The starting design is a 76-residue minibinder that lays its first and third helices across the strands and neighbouring loops of its target, an AprI/Inh family metalloprotease inhibitor from Brevundimonas. All structures and binding outcomes here are computed rather than measured.

Target sequence: MRLERTPRLAEPAEVAGHWRIETKGDGCGVSLTAESVVFPGPDAAGWRLTGDDACLATLHLRGVEAWRPSSDGIALLRADGSLVVFLSRKGQGFEGPGPDGERLRLVRA

Starting binder sequence: SDKFEKRLEAYFDFYFEEMKEKLPDVDPDVLKEVLEEVKEEVRGKANDPDWQIYFHELAYEKLDELKEEEEKKKQQ

Folding the sequences together gives this model.
């Protein structure tokens, strides 16, 4: 079946792997895993993200422990499923404004 | 708050650059007018913890509308 090209949610297995979150001058390695995480609430699900919390804090991403495909991008989430930042798909990675307004990029490591 | 407004303006700037790239034939002032409308709509949802995703979705909805209008102009 051939479908017209429309935005689709990325499959976790397609995204999983080793990535780097970058801003001007700084970067942190993270692992986006395909391990399920269950959040409080009836419809919240996500996947485990691991990384150095001290490094992530330098990017204003303290507490990010999960991720979820959302819209045609990726949501980086706290352990309780709350949104820290949304990054839109850009090429083979994702980009968007970070919590401090500076641009963040998520790129394959 | 000042933090929210700063982030909202960063989203405006990010999607303005995205729209210029994807709609190079549309007057940048039109792109700004459209994104000002998006920004105002999102400001009304400042208490929504997912406002960032809402901004993205609304901006792309507007981008799609402008793209369709551009296509119609090329077919006349």
């Amino acid at each position: 079946m051939r479908l017209e090209r429309t935005p689709r949610l990325a499959e976790p297995a397609e995204v999983a792997g080793h990535w780097r979150i970058e801003t001007k001058g700084d970067g942190c390695g993270v692992s986006l895993t395909a391990e399920s995480v269950v959040f409080p609430g009836p419809d919240a699900a996500g996947w485990r993200l691991t990384g150095d919390d001290a490094c992530l804090a330098t990017l204003h991403l303290r507490g990010v422990e999960a991720w979820r495909p959302s819209s045609d991008g990726i949501a980086l989430l706290r352990a309780d499923g709350s949104l820290v930042v949304f990054l839109s798909r850009k090429g083979q990675g994702f980009e968007g404004p970070g919590p401090d307004g500076e641009r963040l990029r998520l790129v394959r490591a | 708050s000042d933090k929210f407004e700063k982030r909202l303006e960063a989203y405006f700037d990010f999607y303005f650059e995205e729209m210029k790239e994807k709609l190079p034939d549309v007057d940048p002032d039109v792109l700004k007018e459209v994104l000002e409308e998006v920004k105002e709509e999102v400001r009304g949802k400042a208490n929504d913890p997912d406002w960032q995703i809402y901004f993205h979705e609304l901006a792309y909805e507007k981008l799609d509308e402008l793209k369709e209008e551009e296509e119609k102009k090329k077919q006349q």

On the binder's first helix, Ala10, Tyr11 and Phe14 gather around target Pro97, while Glu18 and Glu21 form salt bridges with target Lys90. On its third helix, Gln52, Ile53 and His56 cover the target's hydrophobic Leu83 and Phe86. Each trial mutates the best binder so far, called the reference, beginning with this one.

Do K6Q, E18D and H56F damage binding? Binder Lys6 has no steady partner, Glu18 pairs with target Lys90, and His56 hydrogen-bonds to target Asp72 while resting on Phe86. They do; predicted binding suffers badly. The shorter Asp18 hardly reaches the lysine, and Phe56 meets target Asp72, Phe86 and Ser88 without the hydrogen bond. Placing a nonpolar ring against a carboxylate may be part of the cost.

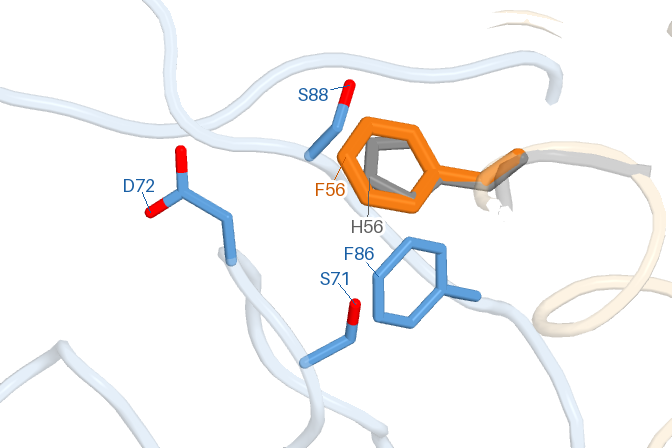
H56F, with the old side chain gray, the new one orange, and target Ser71, Asp72, Phe86 and Ser88 blue. Throughout, dashed lines are the polar contacts of just the one model drawn; a bond that most other predictions lack is treated as absent in the text.

Do R7Y, F14P and Q52Y make the association less stable? Binder Arg7 lies on target Pro99, Phe14 covers target Glu95, Gly96, Pro97 and Arg103, and Gln52 touches target Leu83 and hydrogen-bonds to the Phe86 backbone. Yes, it is predicted to be far less stable. No reliable bound arrangement emerges, possibly because proline disrupts the first helix where it meets the target.

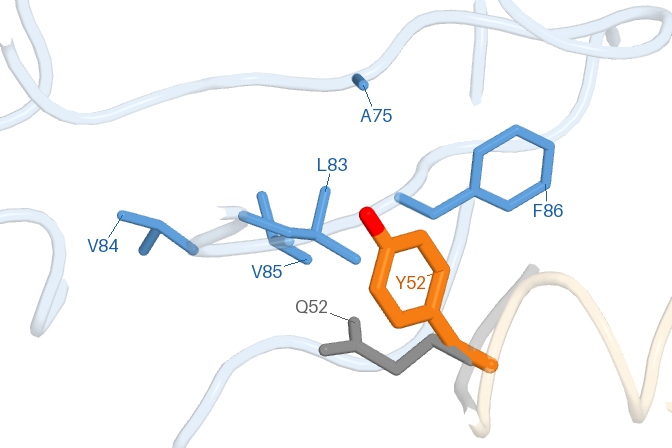
Q52Y, overlaid on the reference pose, near target Leu83, Val84, Val85 and Phe86.

Should we expect Y15M, H56N and E57Y to boost binding? Binder Tyr15 grazes target Phe86 and Ser88, His56 bonds to target Asp72, and Glu57 rests against target Ser71. No, expect a steep decline. Met15 has no lasting contact, Asn56 stays on target Phe86 but bonds to Ser88 instead, and Tyr57 only brushes target Asp72. The polar patch around that aspartate may be less well matched.

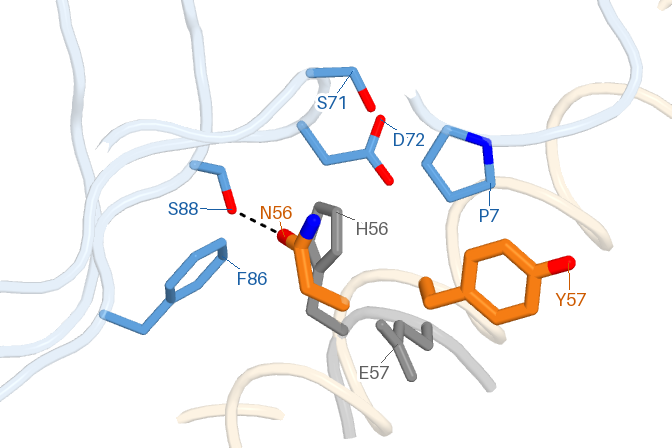
H56N and E57Y beside target Ser71, Asp72, Phe86 and Ser88.

Is binding harmed by R7K, P49Y and Y60H? Binder Arg7 leans on target Pro99, Pro49 skims target Leu83 from a loop, and Tyr60 has no regular partner. It is; predicted binding weakens. His60 reaches target Arg5, but Lys7 retains little contact and Tyr49 nothing steady. The binder's Glu18 salt bridge and Gln52 hydrogen bond also disappear, suggesting that both helices sit less snugly.

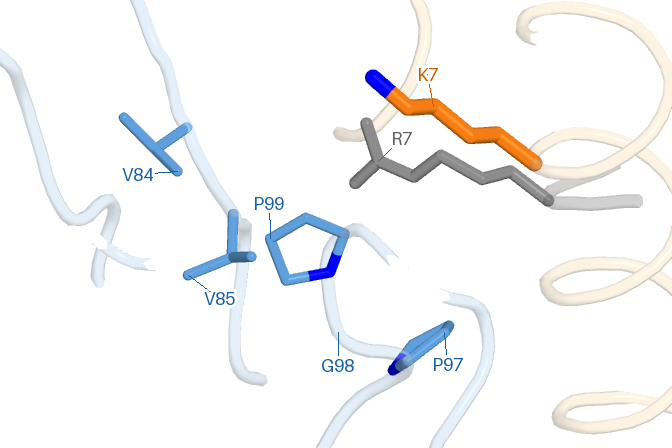
R7K near target Pro97, Gly98 and Pro99.

Do Y11F, F14M and Q52K destabilize the complex? Both original rings lie against target Pro97, and binder Gln52 bonds to the target's Phe86 backbone. Yes, modelled stability falls sharply, and the binder has no dependable placement. Losing the flat ring at position 14 could contribute, though its effect cannot be separated from the other mutations.

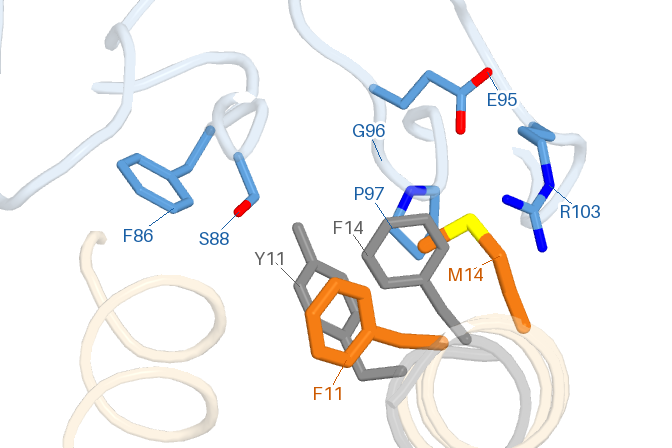
F14M and Y11F, superimposed on the reference pose, with target Phe86, Gly96, Pro97 and Arg103.

Will K6D, A10G and F14Y strengthen binding? Binder Lys6 is unengaged, Ala10 fits against target Pro97 and Gly101, and Phe14 spans the surface from target Pro97 to Arg103. No, expect little change, so the reference stays. Asp6 remains free and Gly10 makes only faint contact, while Tyr14 keeps most of the ring's packing and hydrogen-bonds to the target's Gly96 backbone. The bridges to target Lys90 vanish, but binder Glu18 pairs with target Arg103 instead. Gains and losses plausibly cancel.

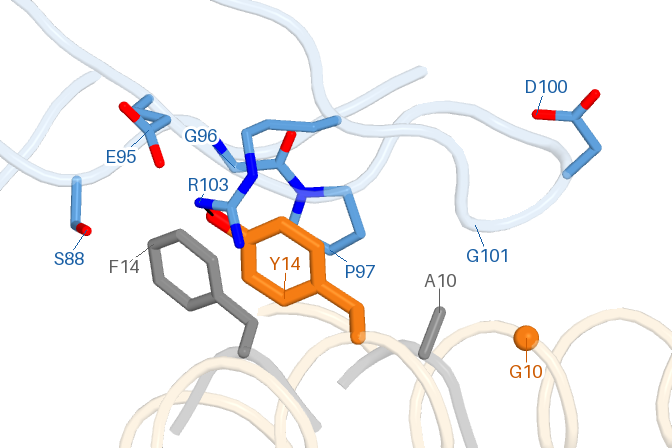
F14Y and A10G among target Gly96, Pro97, Gly101 and Arg103.

Do K6R, F14W and I53L impair binding? Binder Lys6 has no stable contact, Phe14 sits over target Gly96 and Pro97, and Ile53 nestles against target Leu83 and Phe86. They do; computed binding is much poorer. With no trustworthy pose, contacts cannot explain why, but tryptophan's bulk or leucine's different branching may fit badly despite the similar chemistry.

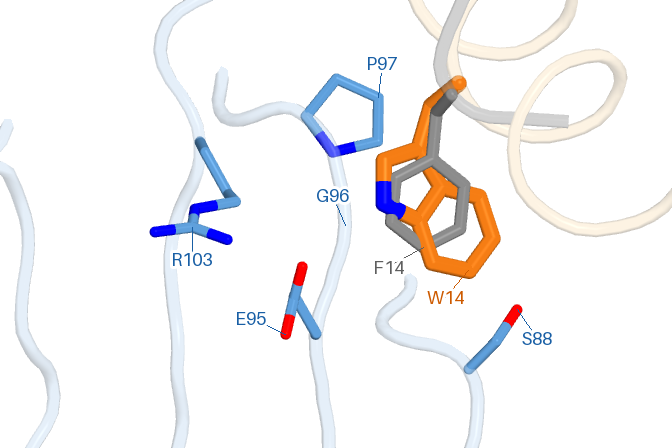
F14W with target Glu95, Gly96, Pro97 and Arg103.

Do F14H, Q52V and H56N loosen the association? They replace the binder's ring over target Gly96 and Pro97 and its hydrogen-bonding partners for target Phe86 and Asp72. Yes, greatly, according to the prediction. The binder shifts: His14 bonds to target Ser88, Val52 touches target Leu83, Asn56 bonds to target Ser71, and Ile53 leaves target Phe86. The smaller polar side chains may favor a position with poorer hydrophobic coverage.

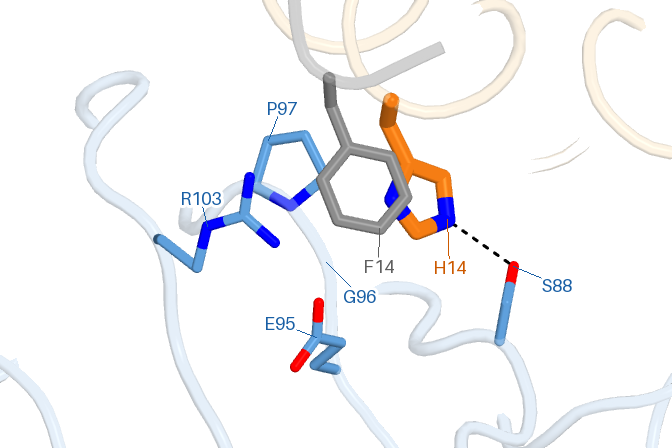
F14H alongside target Ser88, Gly96, Pro97 and Arg103.

Is a boost likely from F14M, D50N and H56N? Binder Phe14 covers the target's Pro97 patch, loop residue Asp50 grazes target Leu83, and His56 joins target Asp72 and Phe86. No, expect a decline. Met14 and Asn50 keep their predecessors' contacts, and Asn56 hydrogen-bonds to target Ser71, Asp72 and Ser88. These contacts do not explain the loss, a reminder that extra hydrogen bonds need not improve a design.

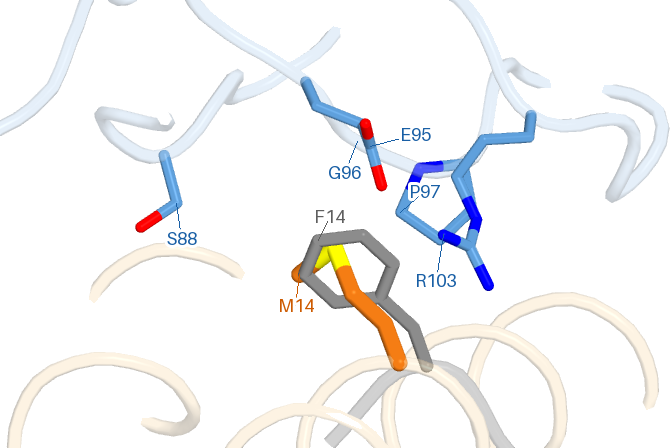
F14M against target Glu95, Gly96, Pro97 and Arg103.

Do Q52F, I53T and H56Y damage binding? All three original residues, on the third helix, engage target Phe86, with Leu83 or Asp72 alongside. They do; predicted binding drops heavily. Phe52 spreads over target Leu83, Val84 and Val85, but Thr53 holds only target Leu83, and Tyr56 lacks the bond to target Asp72. Thinner coverage of target Phe86 is one plausible cause.

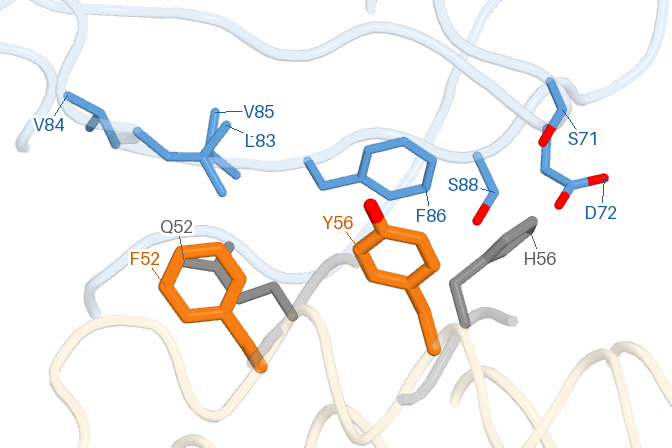
Q52F and H56Y with target Asp72, Leu83, Val84, Val85 and Phe86.

Is the complex less stable with F14V, E21R and Q52W? Binder Phe14 covers target Pro97, Glu21 pairs with target Lys90, and Gln52 sits by target Leu83 and Phe86. Yes, it is computed to be much less stable, and its geometry is uncertain. Valine may be too short to replace the ring, arginine could repel the lysine, and tryptophan could crowd its site.

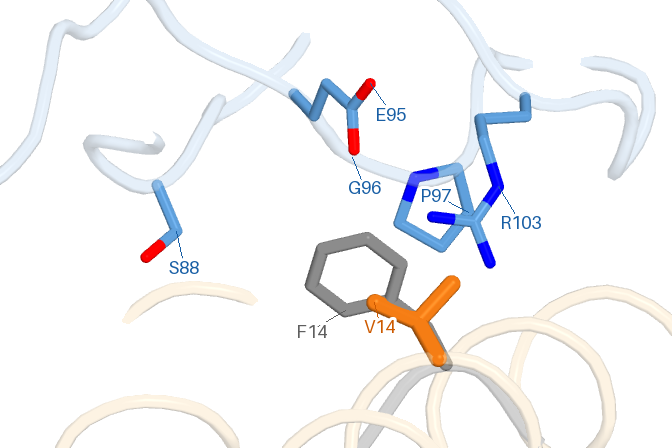
F14V, placed on the reference pose, near target Glu95, Gly96, Pro97 and Arg103.

Should we expect stronger binding from K6F, R7L and Y11Q? On the binder's first helix, Lys6 is free, Arg7 touches target Pro99, and Tyr11 touches target Pro97. Yes, a boost is predicted, and this variant becomes the reference. Phe6 brushes target Asp100 and Gly101, Leu7 rests on target Asp100, and Gln11 keeps the proline contact. Binder Phe14 also reaches target Ser88, although His56 loses its bond to target Asp72. The helix may sit better along the target loop, but no single mutation can take the credit.

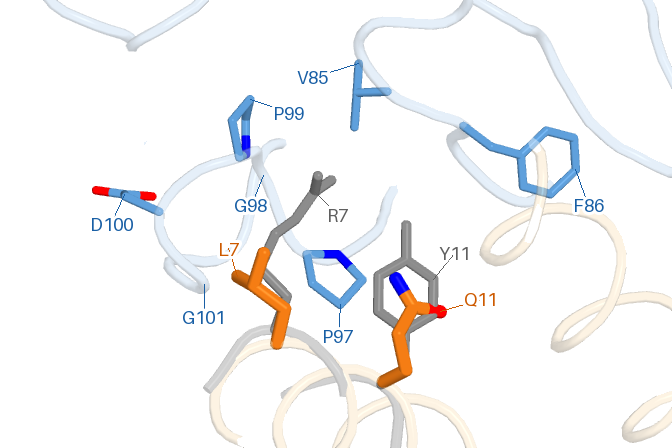
R7L and Y11Q beside target Pro97, Gly98, Pro99, Asp100 and Gly101.

Do Q11E, H56G and E57V hurt this new reference? Binder Gln11 meets target Pro97, His56 now lies on target Phe86 and Ser88, and Glu57 skims target Ser71. They do; predicted binding suffers severely, with no convincing docked arrangement. Glycine removes the histidine's packing and tends to weaken helices, making it a reasonable suspect.

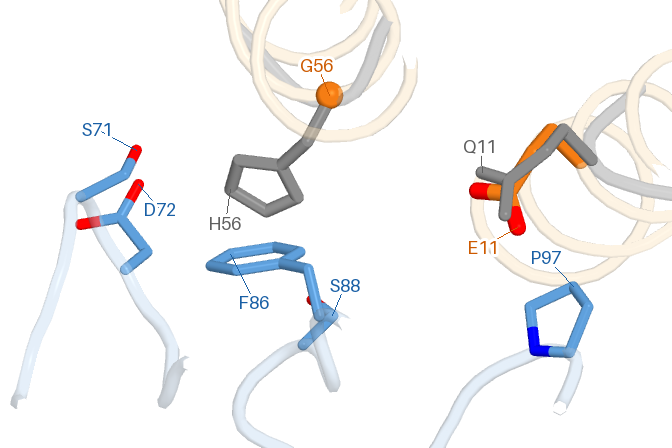
Q11E and H56G, overlaid on the reference pose, with target Asp72, Phe86, Ser88 and Pro97.

Do E18F, K22R and D64L make the association less stable? Binder Glu18 bridges to target Lys90, Lys22 has no consistent partner, and Asp64 just reaches target Arg5. Yes, modelled stability is far lower. Arg22 meets target Leu3 and Leu64 lies against target Arg5, while Phe18 only grazes target Ser88 and Arg89. The new peripheral contacts apparently fail to repay trading a salt bridge for a poorly seated ring.

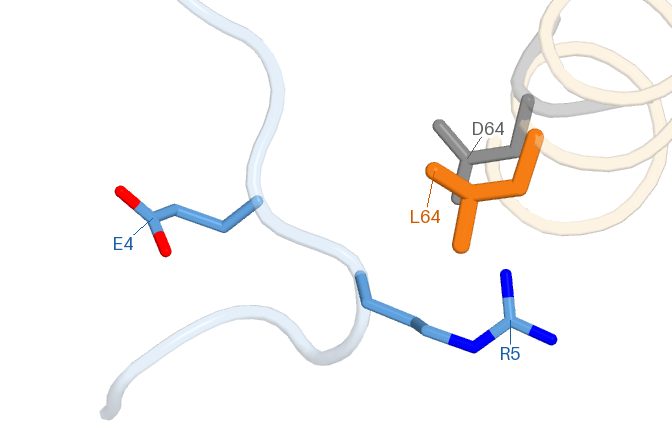
D64L near target Glu4 and Arg5.

Will D2K, Q11E and Y60M improve binding? Binder Asp2 is unengaged, Gln11 rests on target Pro97, and Tyr60 lightly touches target Asp72 and Ser88. No, expect about the same, and the reference is kept. Glu11 preserves the proline contact, while Lys2 and Met60 find no steady partner, so probably little of importance changes. Tolerance of Q11E here suggests that H56G or E57V accounts for the earlier loss.

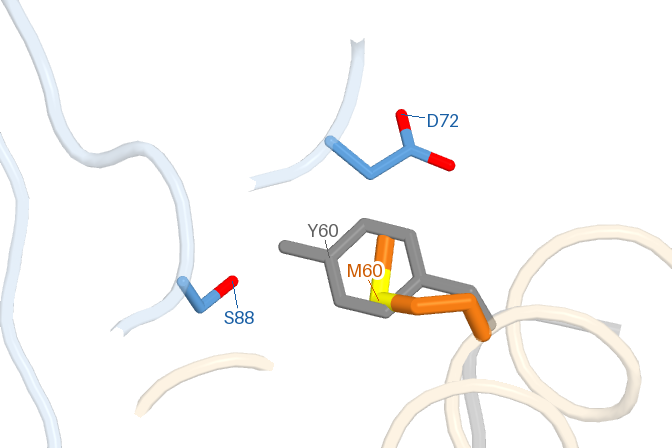
Y60M with target Asp72 and Ser88.

Is binding damaged by Q11F, Q52L and I53S? Binder Gln11 contacts target Pro97, Gln52 bonds to the target's Phe86 backbone, and Ile53 covers target Leu83 and Phe86. It is; the predicted loss is large, and the binder cannot be placed reliably. A small, polar serine is probably a poor cover for that hydrophobic pair, though the other mutations may share the blame.

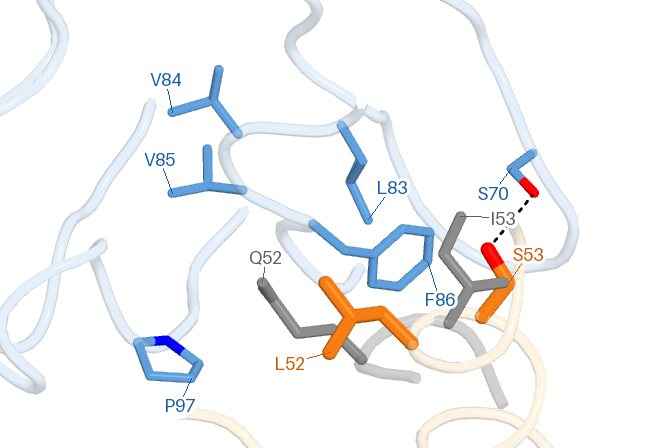
Q52L and I53S, superimposed on the reference pose, near target Leu83, Val84, Val85 and Phe86.

Do L7I, E57V and Y60G destabilize the complex? Binder Leu7 leans on target Asp100, Glu57 grazes target Ser71, and Tyr60 skims target Asp72 and Ser88. Yes, computed stability drops steeply. Ile7 only brushes the loop around target Pro99, and Val57 and Gly60 make faint contacts. Since little direct contact is lost, the cause may be that valine and glycine weaken the third helix.

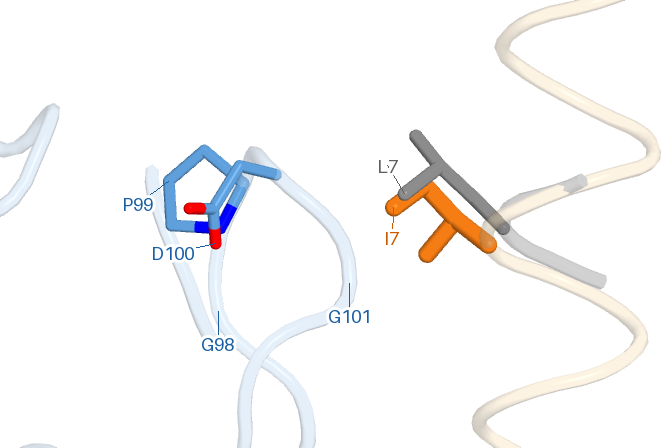
L7I beside target Gly98, Pro99, Asp100 and Gly101.

Should we expect Q11M, Q52P and K62A to boost binding? Binder Gln11 lies on target Pro97, Gln52 bonds to the target's Phe86 backbone, and Lys62 has no lasting contact. Yes, a gain is predicted, and these mutations are carried into the reference. Met11 rests on target Pro97 and Pro52 on target Leu83. Binder His56 regains its bond to target Asp72 and Glu57 forms a salt bridge with target Arg5, though Leu7 leaves target Asp100. Both new interface residues offer nonpolar surfaces to nonpolar partners, and proline is probably tolerated because it sits near the start of its helix. Their separate contributions are unknown.

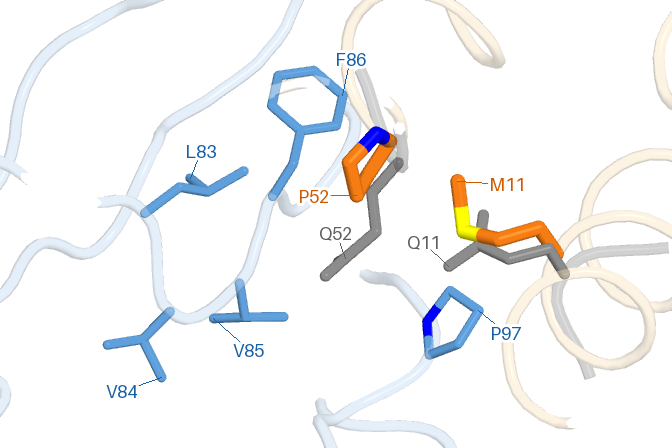
Q52P and Q11M with target Leu83, Phe86 and Pro97.

Do L7F, Y15G and E57M impair binding? Binder Leu7 now skims target Gly98 and Gly101, and Tyr15 grazes target Phe86 and Ser88. Binder Glu57 pairs with target Arg5 and bonds to Ser71, close to the target's like-charged Asp72. They do; predicted binding is far weaker. Phe7 settles on target Pro97 and Gly98, but Gly15 loses touch and Met57 hardly reaches target Ser71. The lost polar links and a glycine within the first helix may both matter.

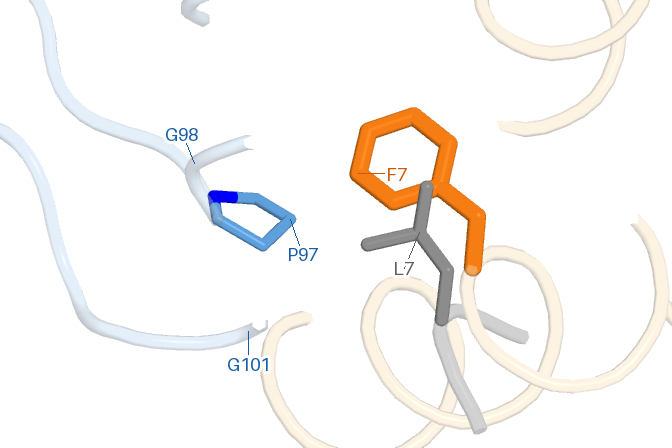
L7F near target Pro97, Gly98 and Gly101.

The best design overall carries K6F, R7L, Y11M, Q52P and K62A relative to the start. It is predicted to bind better, with a confidently modelled interface.

Final binder sequence: SDKFEFLLEAMFDFYFEEMKEKLPDVDPDVLKEVLEEVKEEVRGKANDPDWPIYFHELAYEALDELKEEEEKKKQQ

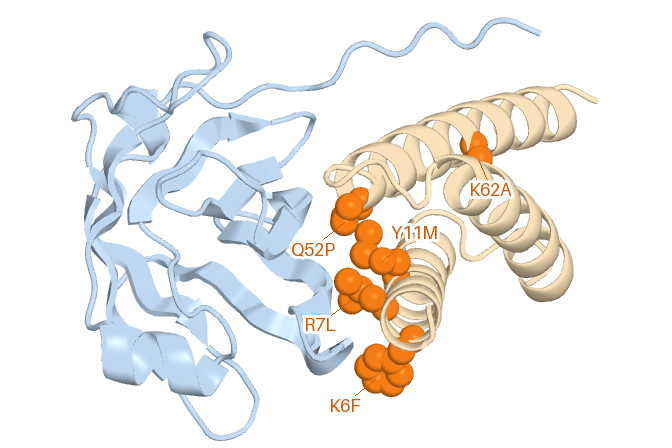
The whole final complex, with the target pale blue, the binder pale orange, and side chains that differ from the start as orange spheres.

The predictions favor a binder that covers both the target's Pro97 surface and its Leu83 and Phe86 patch, although every preference is inferred from mutations made in groups. On the binder's first helix, they favor a small residue at 10, methionine or glutamine at 11, and phenylalanine or perhaps tyrosine at 14. Glutamates at 18 and 21 suit the target's nearby positive charges, though their bridges to Lys90 appear replaceable.

On the binder's third helix, they favor proline at 52, isoleucine at 53 for hydrophobic coverage, histidine at 56 to combine packing with hydrogen bonding, and glutamate at 57 facing target Arg5 and Ser71. Binder Tyr60 and Glu61 also rest against that arginine. The predictions argue against large aromatics at 52, other side chains at 14, replacing Ile53, His56 or Glu57, and exchanging large helical residues at the interface for glycine.